A leucine on one helix of the target, a GntR domain protein from Campylobacterales, lay at the center of this site, with four hydrophobic side chains of a 67-residue minibinder gathered around it.

Target sequence: MINLQKVHMLPAREQVASMLRSSILSGGIAPGQSITLDSVGEQVGMSRTPVREAFQILAAEGLLELRQNRCAIVKGISVEAIKDHYEMRILLETEALKRACERMNEETLKAIKKVNEQGRRAKENGDTEAYNLANQAFHMTIWEAADSEKLKYFLSLLWNGLSMNRLVTAQEYATISFGDHEKIIEQLEKKEYEGACETMRQHIIYSMNSTLKNYKDA

Starting binder: MPKFPKPSDDFAELLAIVFSFDPERKAILEPYLNGEVSLAEFRRRLREYKLQTGQYNNDLQGLVDER

The predicted pose of the binder on its target:
């Protein structure tokens, strides 16, 4: 059995908070569901103290509502938080694309097209996992081309800070998302850079609306 | 020579791009790309890393299986 301990381990309260946050955001613990210090402690193998501290952390984040009797009600991520996430993506990703366009060259355009072609093949093969990876790579290739360490850092934080897997029906939105990527590439090829930025903006708005729809239906 | 099946060249390239933004994720990825660990073990290491470091599931389009 290989021991995979890392140099930087979080305090117990933070580890519990991370586990619960991941489960709440993935839908493993549904909004409206009740959880207790004892039930969570038993599942994660920890005493009440770090679990109680984790509940307080998650309540401050708006994911839990603390109740009496060592209990909390799952609230999940708010509609306002989802909107804020995507609105920040709009601001930062359209700026990244704008900067990438100011530095556009054949090598960069080729890299973006290559990732898109990999996504096209994944979609045709029904390979949802490969398509989702190609979609991420499409955006990240553009972020890299923006040539800004600060933009890369903040976009990475945004991208790492929210999971919508449960809230998105991959196949329906894969078809529409791919069409937007194709349009952006066409605009980049024609040097219609302001149009490409507007298409990216609408693309992210569509993703927000799809996520909000699936979140409300969950 | 490799102990486990490796991802296809296309999939490996996508993973390399996506995982390049975090040195720790990149280090977790490389043994899988080289066939030194299975896909299941790669996923387990990545899940453990995300939980231990307090990262949210950050794949809006669903890279990592958390179920």
């Amino acid at each position: 059995m290989i021991n995979l301990q890392k140099v930087h381990m979080l305090p117990a309260r933070e580890q519990v908070a991370s586990m619960l946050r991941s489960s709440i955001l993935s839908g493993g613990i549904a909004p409206g569901q009740s959880i207790t210090l004892d039930s969570v402690g038993e599942q994660v193998g920890m005493s009440r103290t770090p679990v109680r501290e984790a509940f307080q952390i998650l309540a401050a984040e708006g994911l839990l509502e603390l109740r009496q009797n060592r209990c909390a009600i799952v609230k999940g991520i708010s509609v306002e938080a989802i909107k804020d996430h995507y609105e920040m993506r709009i601001l930062l990703e359209t700026e990244a694309l704008k900067r990438a366009c100011e530095r556009m060259n054949e090598e960069t355009l080729k890299a973006i097209k290559k990732v898109n072609e990999q996504g096209r093949r994944a979609k045709e093969n029904g390979d949802t996992e490969a398509y989702n990876l190609a979609n991420q790579a499409f955006h990240m290739t553009i972020w890299e081309a923006a040539d800004s360490e600060k933009l890369k850092y903040f976009l990475s934080l945004l991208w790492n800070g929210l999971s919508m897997n449960r809230l998105v029906t991959a196949q329906e939105y894969a078809t529409i998302s791919f069409g937007d990527h194709e349009k952006i590439i066409e605009q980049l090829e024609k040097k219609e850079y302001e149009g490409a930025c507007e298409t990216m903006r609408q693309h992210i708005i569509y993703s927000m609306n799809s996520t909000l729809k699936n979140y409300k239906d969950a | 020579m490799p102990k486990f099946p490796k991802p296809s060249d296309d999939f490996a390239e996508l993973l390399a791009i996506v995982f390049s933004f975090d040195p720790e994720r990149k280090a977790i990825l490389e043994p899988y790309l080289n066939g030194e660990v299975s896909l299941a073990e790669f996923r387990r290491r990545l899940r453990e890393y995300k939980l231990q470091t307090g990262q949210y599931n950050n794949d809006l389009q669903g890279l990592v299986d958390e179920r």

That leucine was L133, covered by F11, L14, L15 and V18 of the binder's first helix. All structures and binding outcomes here were computed from modelled interfaces, not measured.

## Variant 1: E13R/L15D/Y56I

E13R/L15D/Y56I was predicted to bind much worse than the start, which remained the working design. No reliable pose emerged, but the old contacts suggested why: E13R reversed a charge paired with target K114, L15D put an acid where leucine had covered target L133, and Y56I removed a side chain that had hydrogen-bonded to target R21.

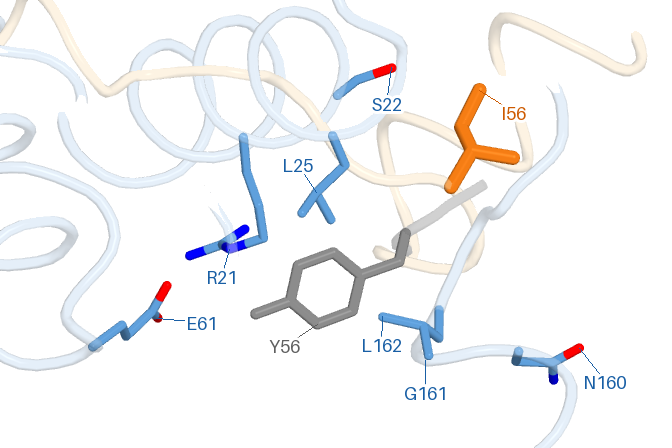
Y56I overlaid on the earlier pose near target R21, L25 and N160, with the old side chain gray, the new one orange and target residues blue. The close-ups each come from a single predicted structure, whose polar contacts are dashed; the discussion ignores those that don't recur across predictions.

## Variant 2: N58T/D59A

N58T/D59A, in helix 4, was predicted to boost binding and became the working design. The pose shifted, and where D59 had only grazed the surface, A59 settled against target N132, L133 and Q136. T58 made no lasting contact. A small nonpolar residue plausibly suited the leucine's surroundings better than an acid.

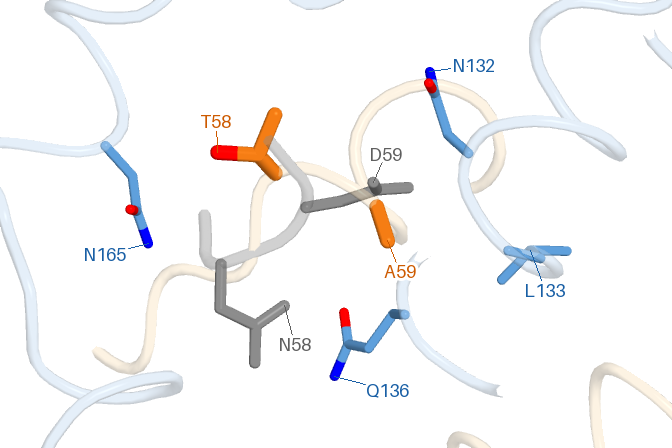
N58T/D59A beside target N132, L133, Q136 and N165, with the old binder overlaid on the new pose.

## Variant 3: L14Y/F21E/Y56W

L14Y/F21E/Y56W was a far poorer predicted binder, with no dependable pose. Tyrosine may have crowded L14's place against target Q118, L133 and A134, while glutamate probably suited F21's hydrophobic partners, target M140 and W143, poorly. Y56W enlarged a loop residue that now lay against target N165 and R166.

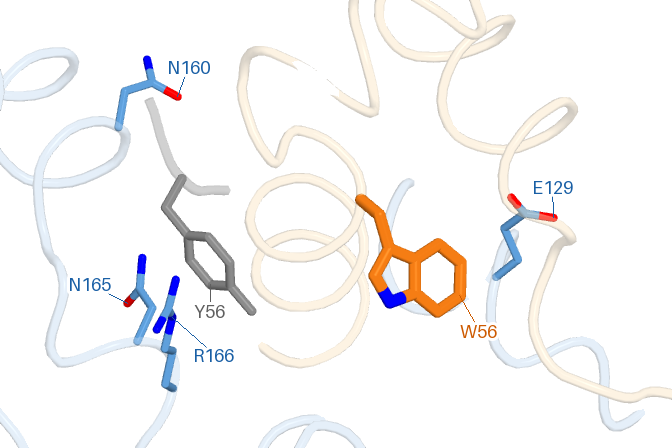
Y56W overlaid on the earlier pose near target N160, N165 and R166.

## Variant 4: E13W/Q52N/Q55V

E13W/Q52N/Q55V was predicted to diminish binding. W13 rested on target K114 and V115, but gave up glutamate's salt bridge to K114 and hydrogen bond to target Q118. New contacts from N52 to target M9 and L10, and from V55 to target N160, apparently did not compensate.

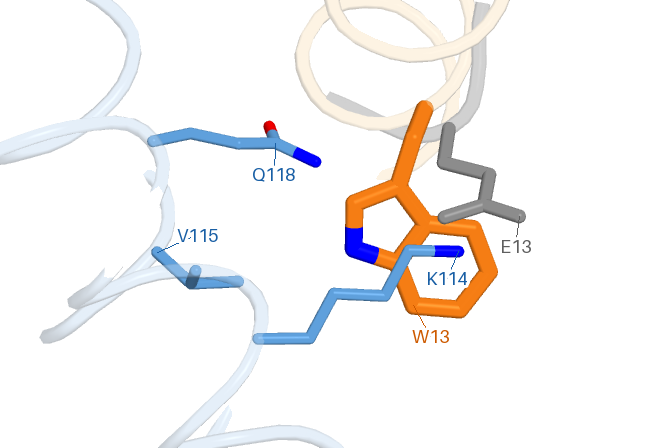
E13W beside target K114, V115 and Q118.

## Variant 5: Y56Q/G62I

Y56Q/G62I was a better predicted binder and was carried forward. Q56 kept the backbone hydrogen bond to target N160, added bonds to target E61 and S163, and lay along target G161 to S163. I62 reached target E129, N132 and N165, where glycine had offered almost nothing. Either change could have supplied the gain.

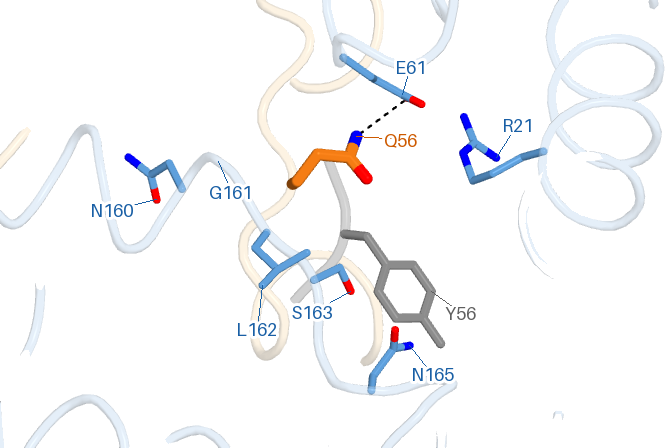
Y56Q among target E61 and N160 to S163.

## Variant 6: F21G/Q61V

F21G/Q61V was predicted to bind worse. Removing the ring erased its packing against target M140, W143, E144 and K152, and the pose shifted. V61 met target R166, probably a small return for uncovering that patch.

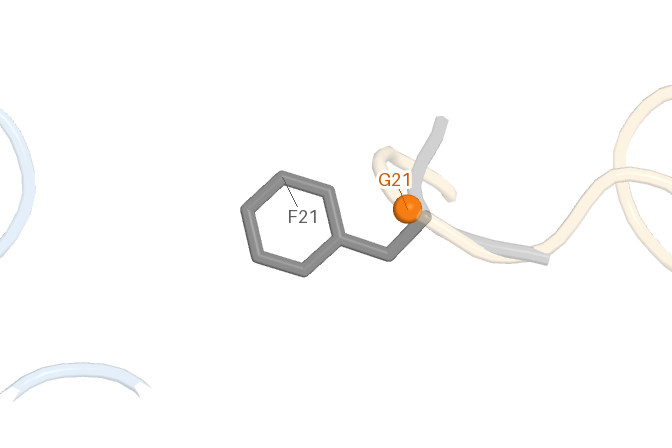
F21G, with the old binder overlaid on the new pose and no target residue close enough to draw.

## Variant 7: D10N/L63V

D10N/L63V was predicted to diminish binding sharply. N10 hydrogen-bonded to target Q118 but lost aspartate's salt bridge to target R121, and the shorter V63 no longer reached target L133. Both changes looked conservative, yet each removed a specific interaction.

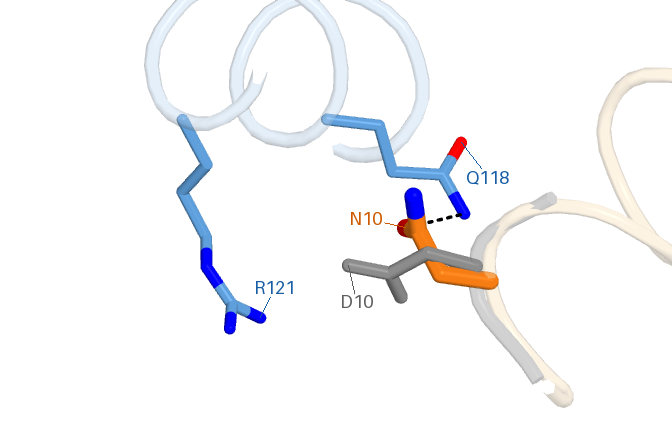
D10N beside target Q118 and R121.

## Variant 8: T58D/A59D

With T58D/A59D, the design was predicted to bind much worse. D58 preserved threonine's hydrogen bonds to the backbone of target M164 and N165, but D59 lost alanine's contact with target L133. Binder R43 also lost its salt bridge to target E129. Adjacent acids may have been costly to bring out of water here.

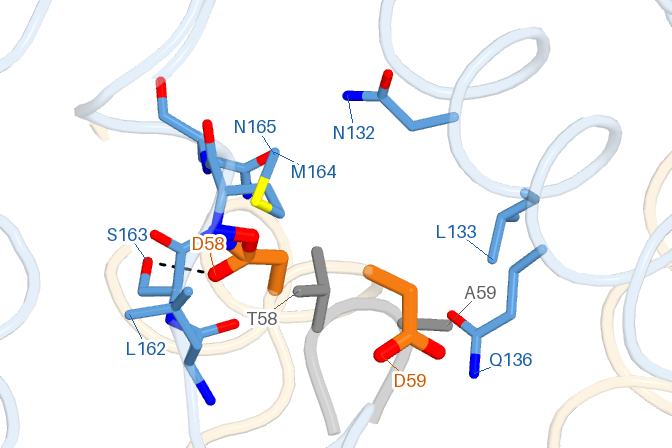
T58D/A59D near target L133, S163, M164 and N165.

## Variant 9: T58P/E66R

T58P/E66R made a poorer predicted binder. P58 touched target W159 and N165 but, lacking both a hydroxyl and a backbone NH, lost the hydrogen bonds to the target backbone. That seemingly outweighed a new salt bridge from R66 to target E129.

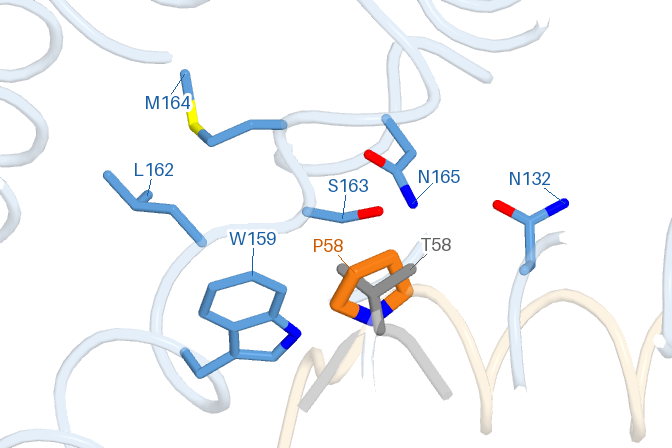
T58P near target W159, M164 and N165.

## Variant 10: D22N/P23E

D22N/P23E was predicted to bind better and joined the working design. Neither position, at the entry to helix 2, held a steady target contact before or after, so the contacts did not explain the gain.

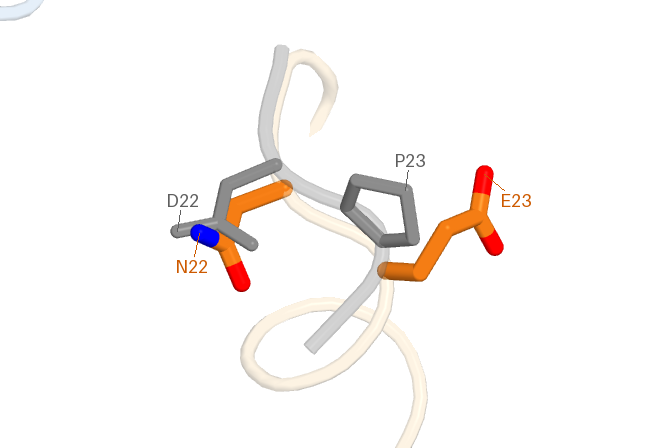
D22N/P23E, with no target residue near enough to show.

## Variant 11: F21W/A59G

F21W/A59G was predicted to bind worse. W21 retained phenylalanine's partners and added a hydrogen bond to target E144. G59 traded packing against target N132 and L133 for backbone hydrogen bonds to target Q136 and N160. Glycine may have loosened helix 4, though a cost from the larger ring could not be excluded.

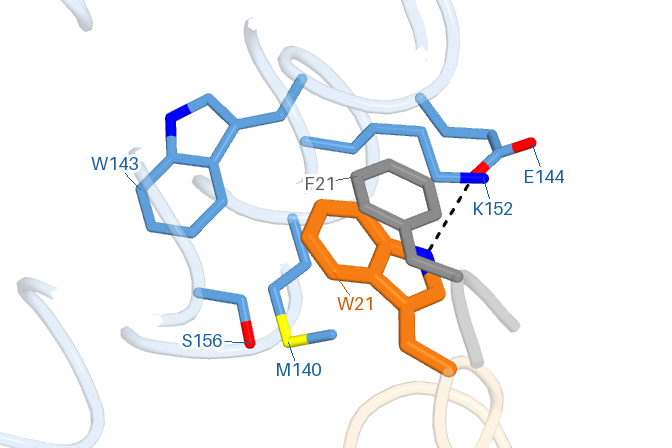
F21W against target M140, W143, E144, K152 and S156.

## Variant 12: E41L/R44W

E41L/R44W was a much poorer predicted binder. Neither helix 3 position engaged the target consistently in either design, leaving the result unexplained by contacts. Swapping charged residues for hydrophobic ones may have disturbed the binder's own fold.

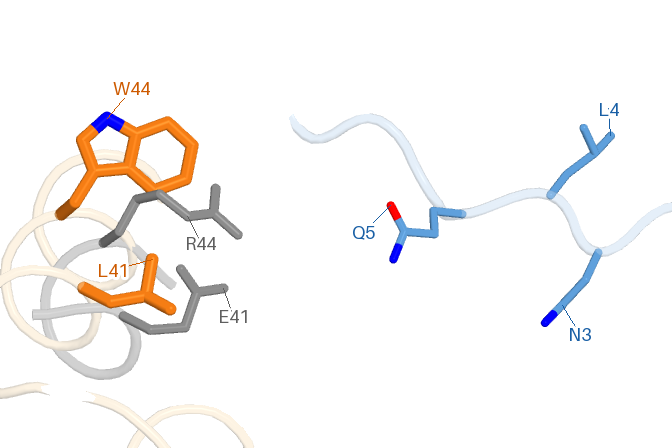
E41L/R44W with target N3, L4 and Q5.

## Variant 13: L15V/F21Y

L15V/F21Y was predicted to diminish binding greatly. V15 only brushed target L133, and Y21 had no stable hold on target M140, W143 or K152. Binder L14 and A59 also came off L133, suggesting that the whole hydrophobic interface had loosened.

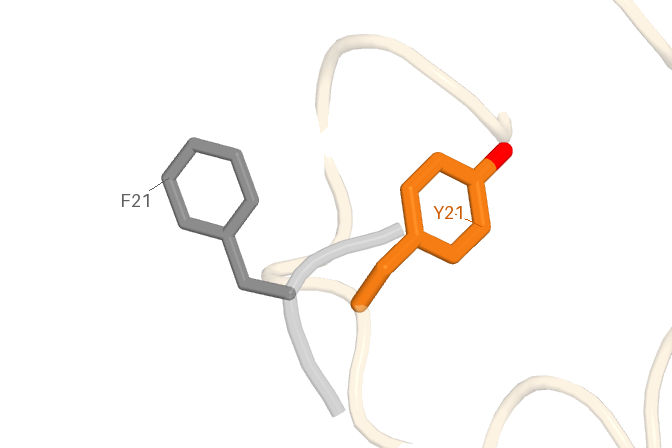
F21Y, with the old binder overlaid on the new pose and no target residue within drawing range.

## Variant 14: D10S/R43P

D10S/R43P was predicted to bind far worse, and could not be placed with confidence. The changes removed the side chains that formed salt bridges with target R121 and E129, and proline may also have distorted helix 3.

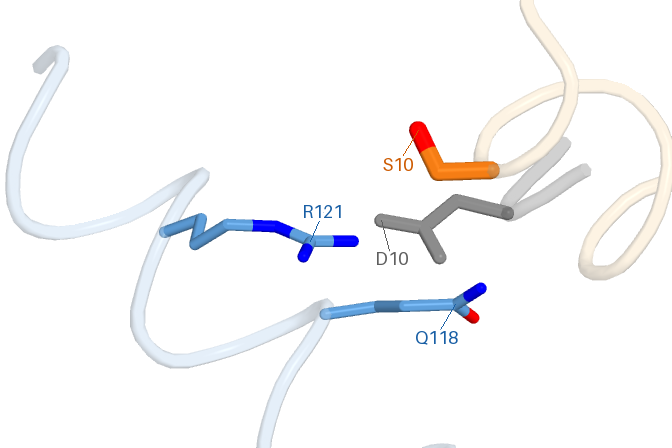
D10S with target Q118 and R121.

## Variant 15: L39K/Q52R/Q55N

L39K/Q52R/Q55N was predicted to boost binding and was kept. Unlike the leucine, K39 reached the target, joining binder R43 in pairing with target E129. N55 sat more fully against target N160, while R52 only skimmed target S18. The added salt bridge was a plausible contributor, though never tested alone.

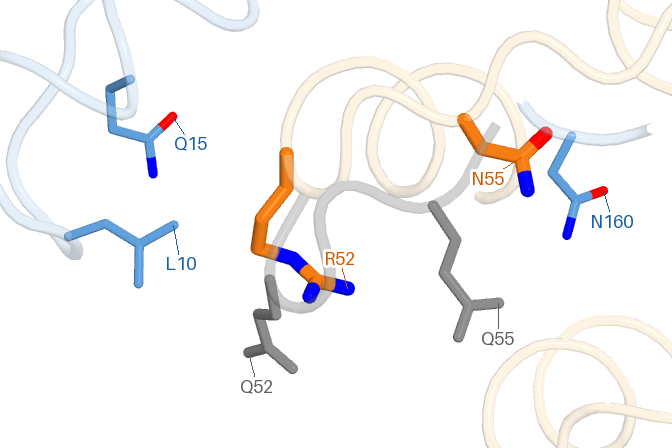
Q52R/Q55N with target L10, Q15 and N160.

## Variant 16: D10E/L63N

D10E/L63N was a far poorer predicted binder. It adopted a different pose, with E10 pairing with target R13 instead of R121, and N63 leaving target E129 and L133. Keeping the negative charge at position 10 was not enough, at least alongside a polar residue at 63.

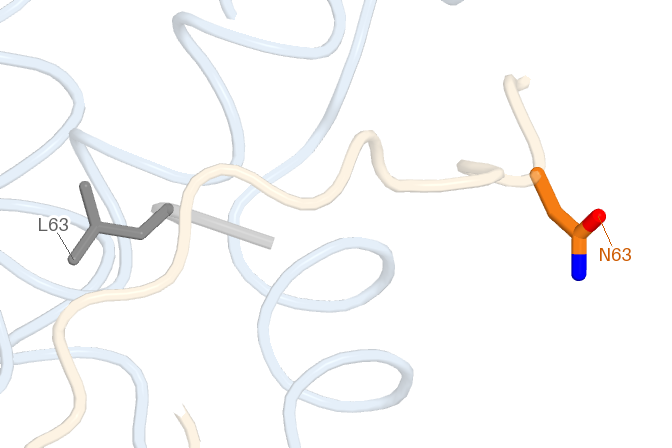
L63N, with the old binder overlaid on the new pose and no target residue near enough to draw.

## What the predictions favored

The best design was variant 15, which carried D22N/P23E/L39K/Q52R/Q55N/Y56Q/N58T/D59A/G62I and was predicted to bind far better than the start, with a confidently modelled interface.

Final binder: MPKFPKPSDDFAELLAIVFSFNEERKAILEPYLNGEVSKAEFRRRLREYKLRTGNQNTALQILVDER

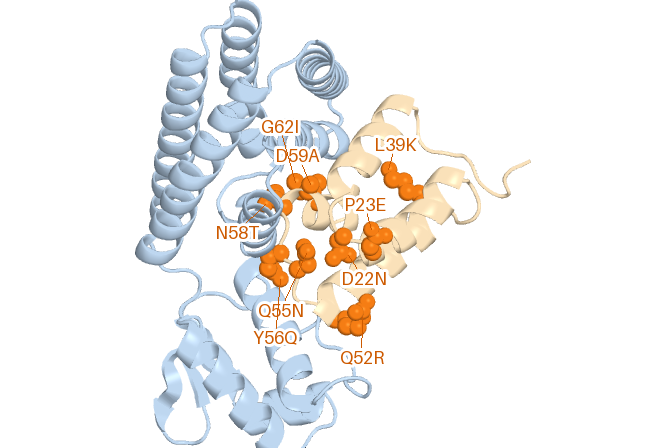
The final complex, with the target pale blue, the binder pale orange and side chains that differ from the start as orange spheres.

The predictions favored nonpolar cover for target L133, supplied by binder F11, L14, L15, V18, a small A59 and a full-length L63, together with phenylalanine at 21 against target M140 and W143. Around that core they favored complementary charges: binder D10 and E13 facing target R121 and K114, and binder K39 and R43 facing target E129. Along target W159 to N165, they favored neutral hydrogen-bonding residues, binder Q56, N57 and T58, with I62 packing alongside.

Because changes always came in groups, the cautions remained inferences. The predictions argued against removing those salt bridges, shortening the side chains over target L133, introducing acids beside the hydrophobic patches, replacing binder F21, and putting proline at binder positions 43 or 58.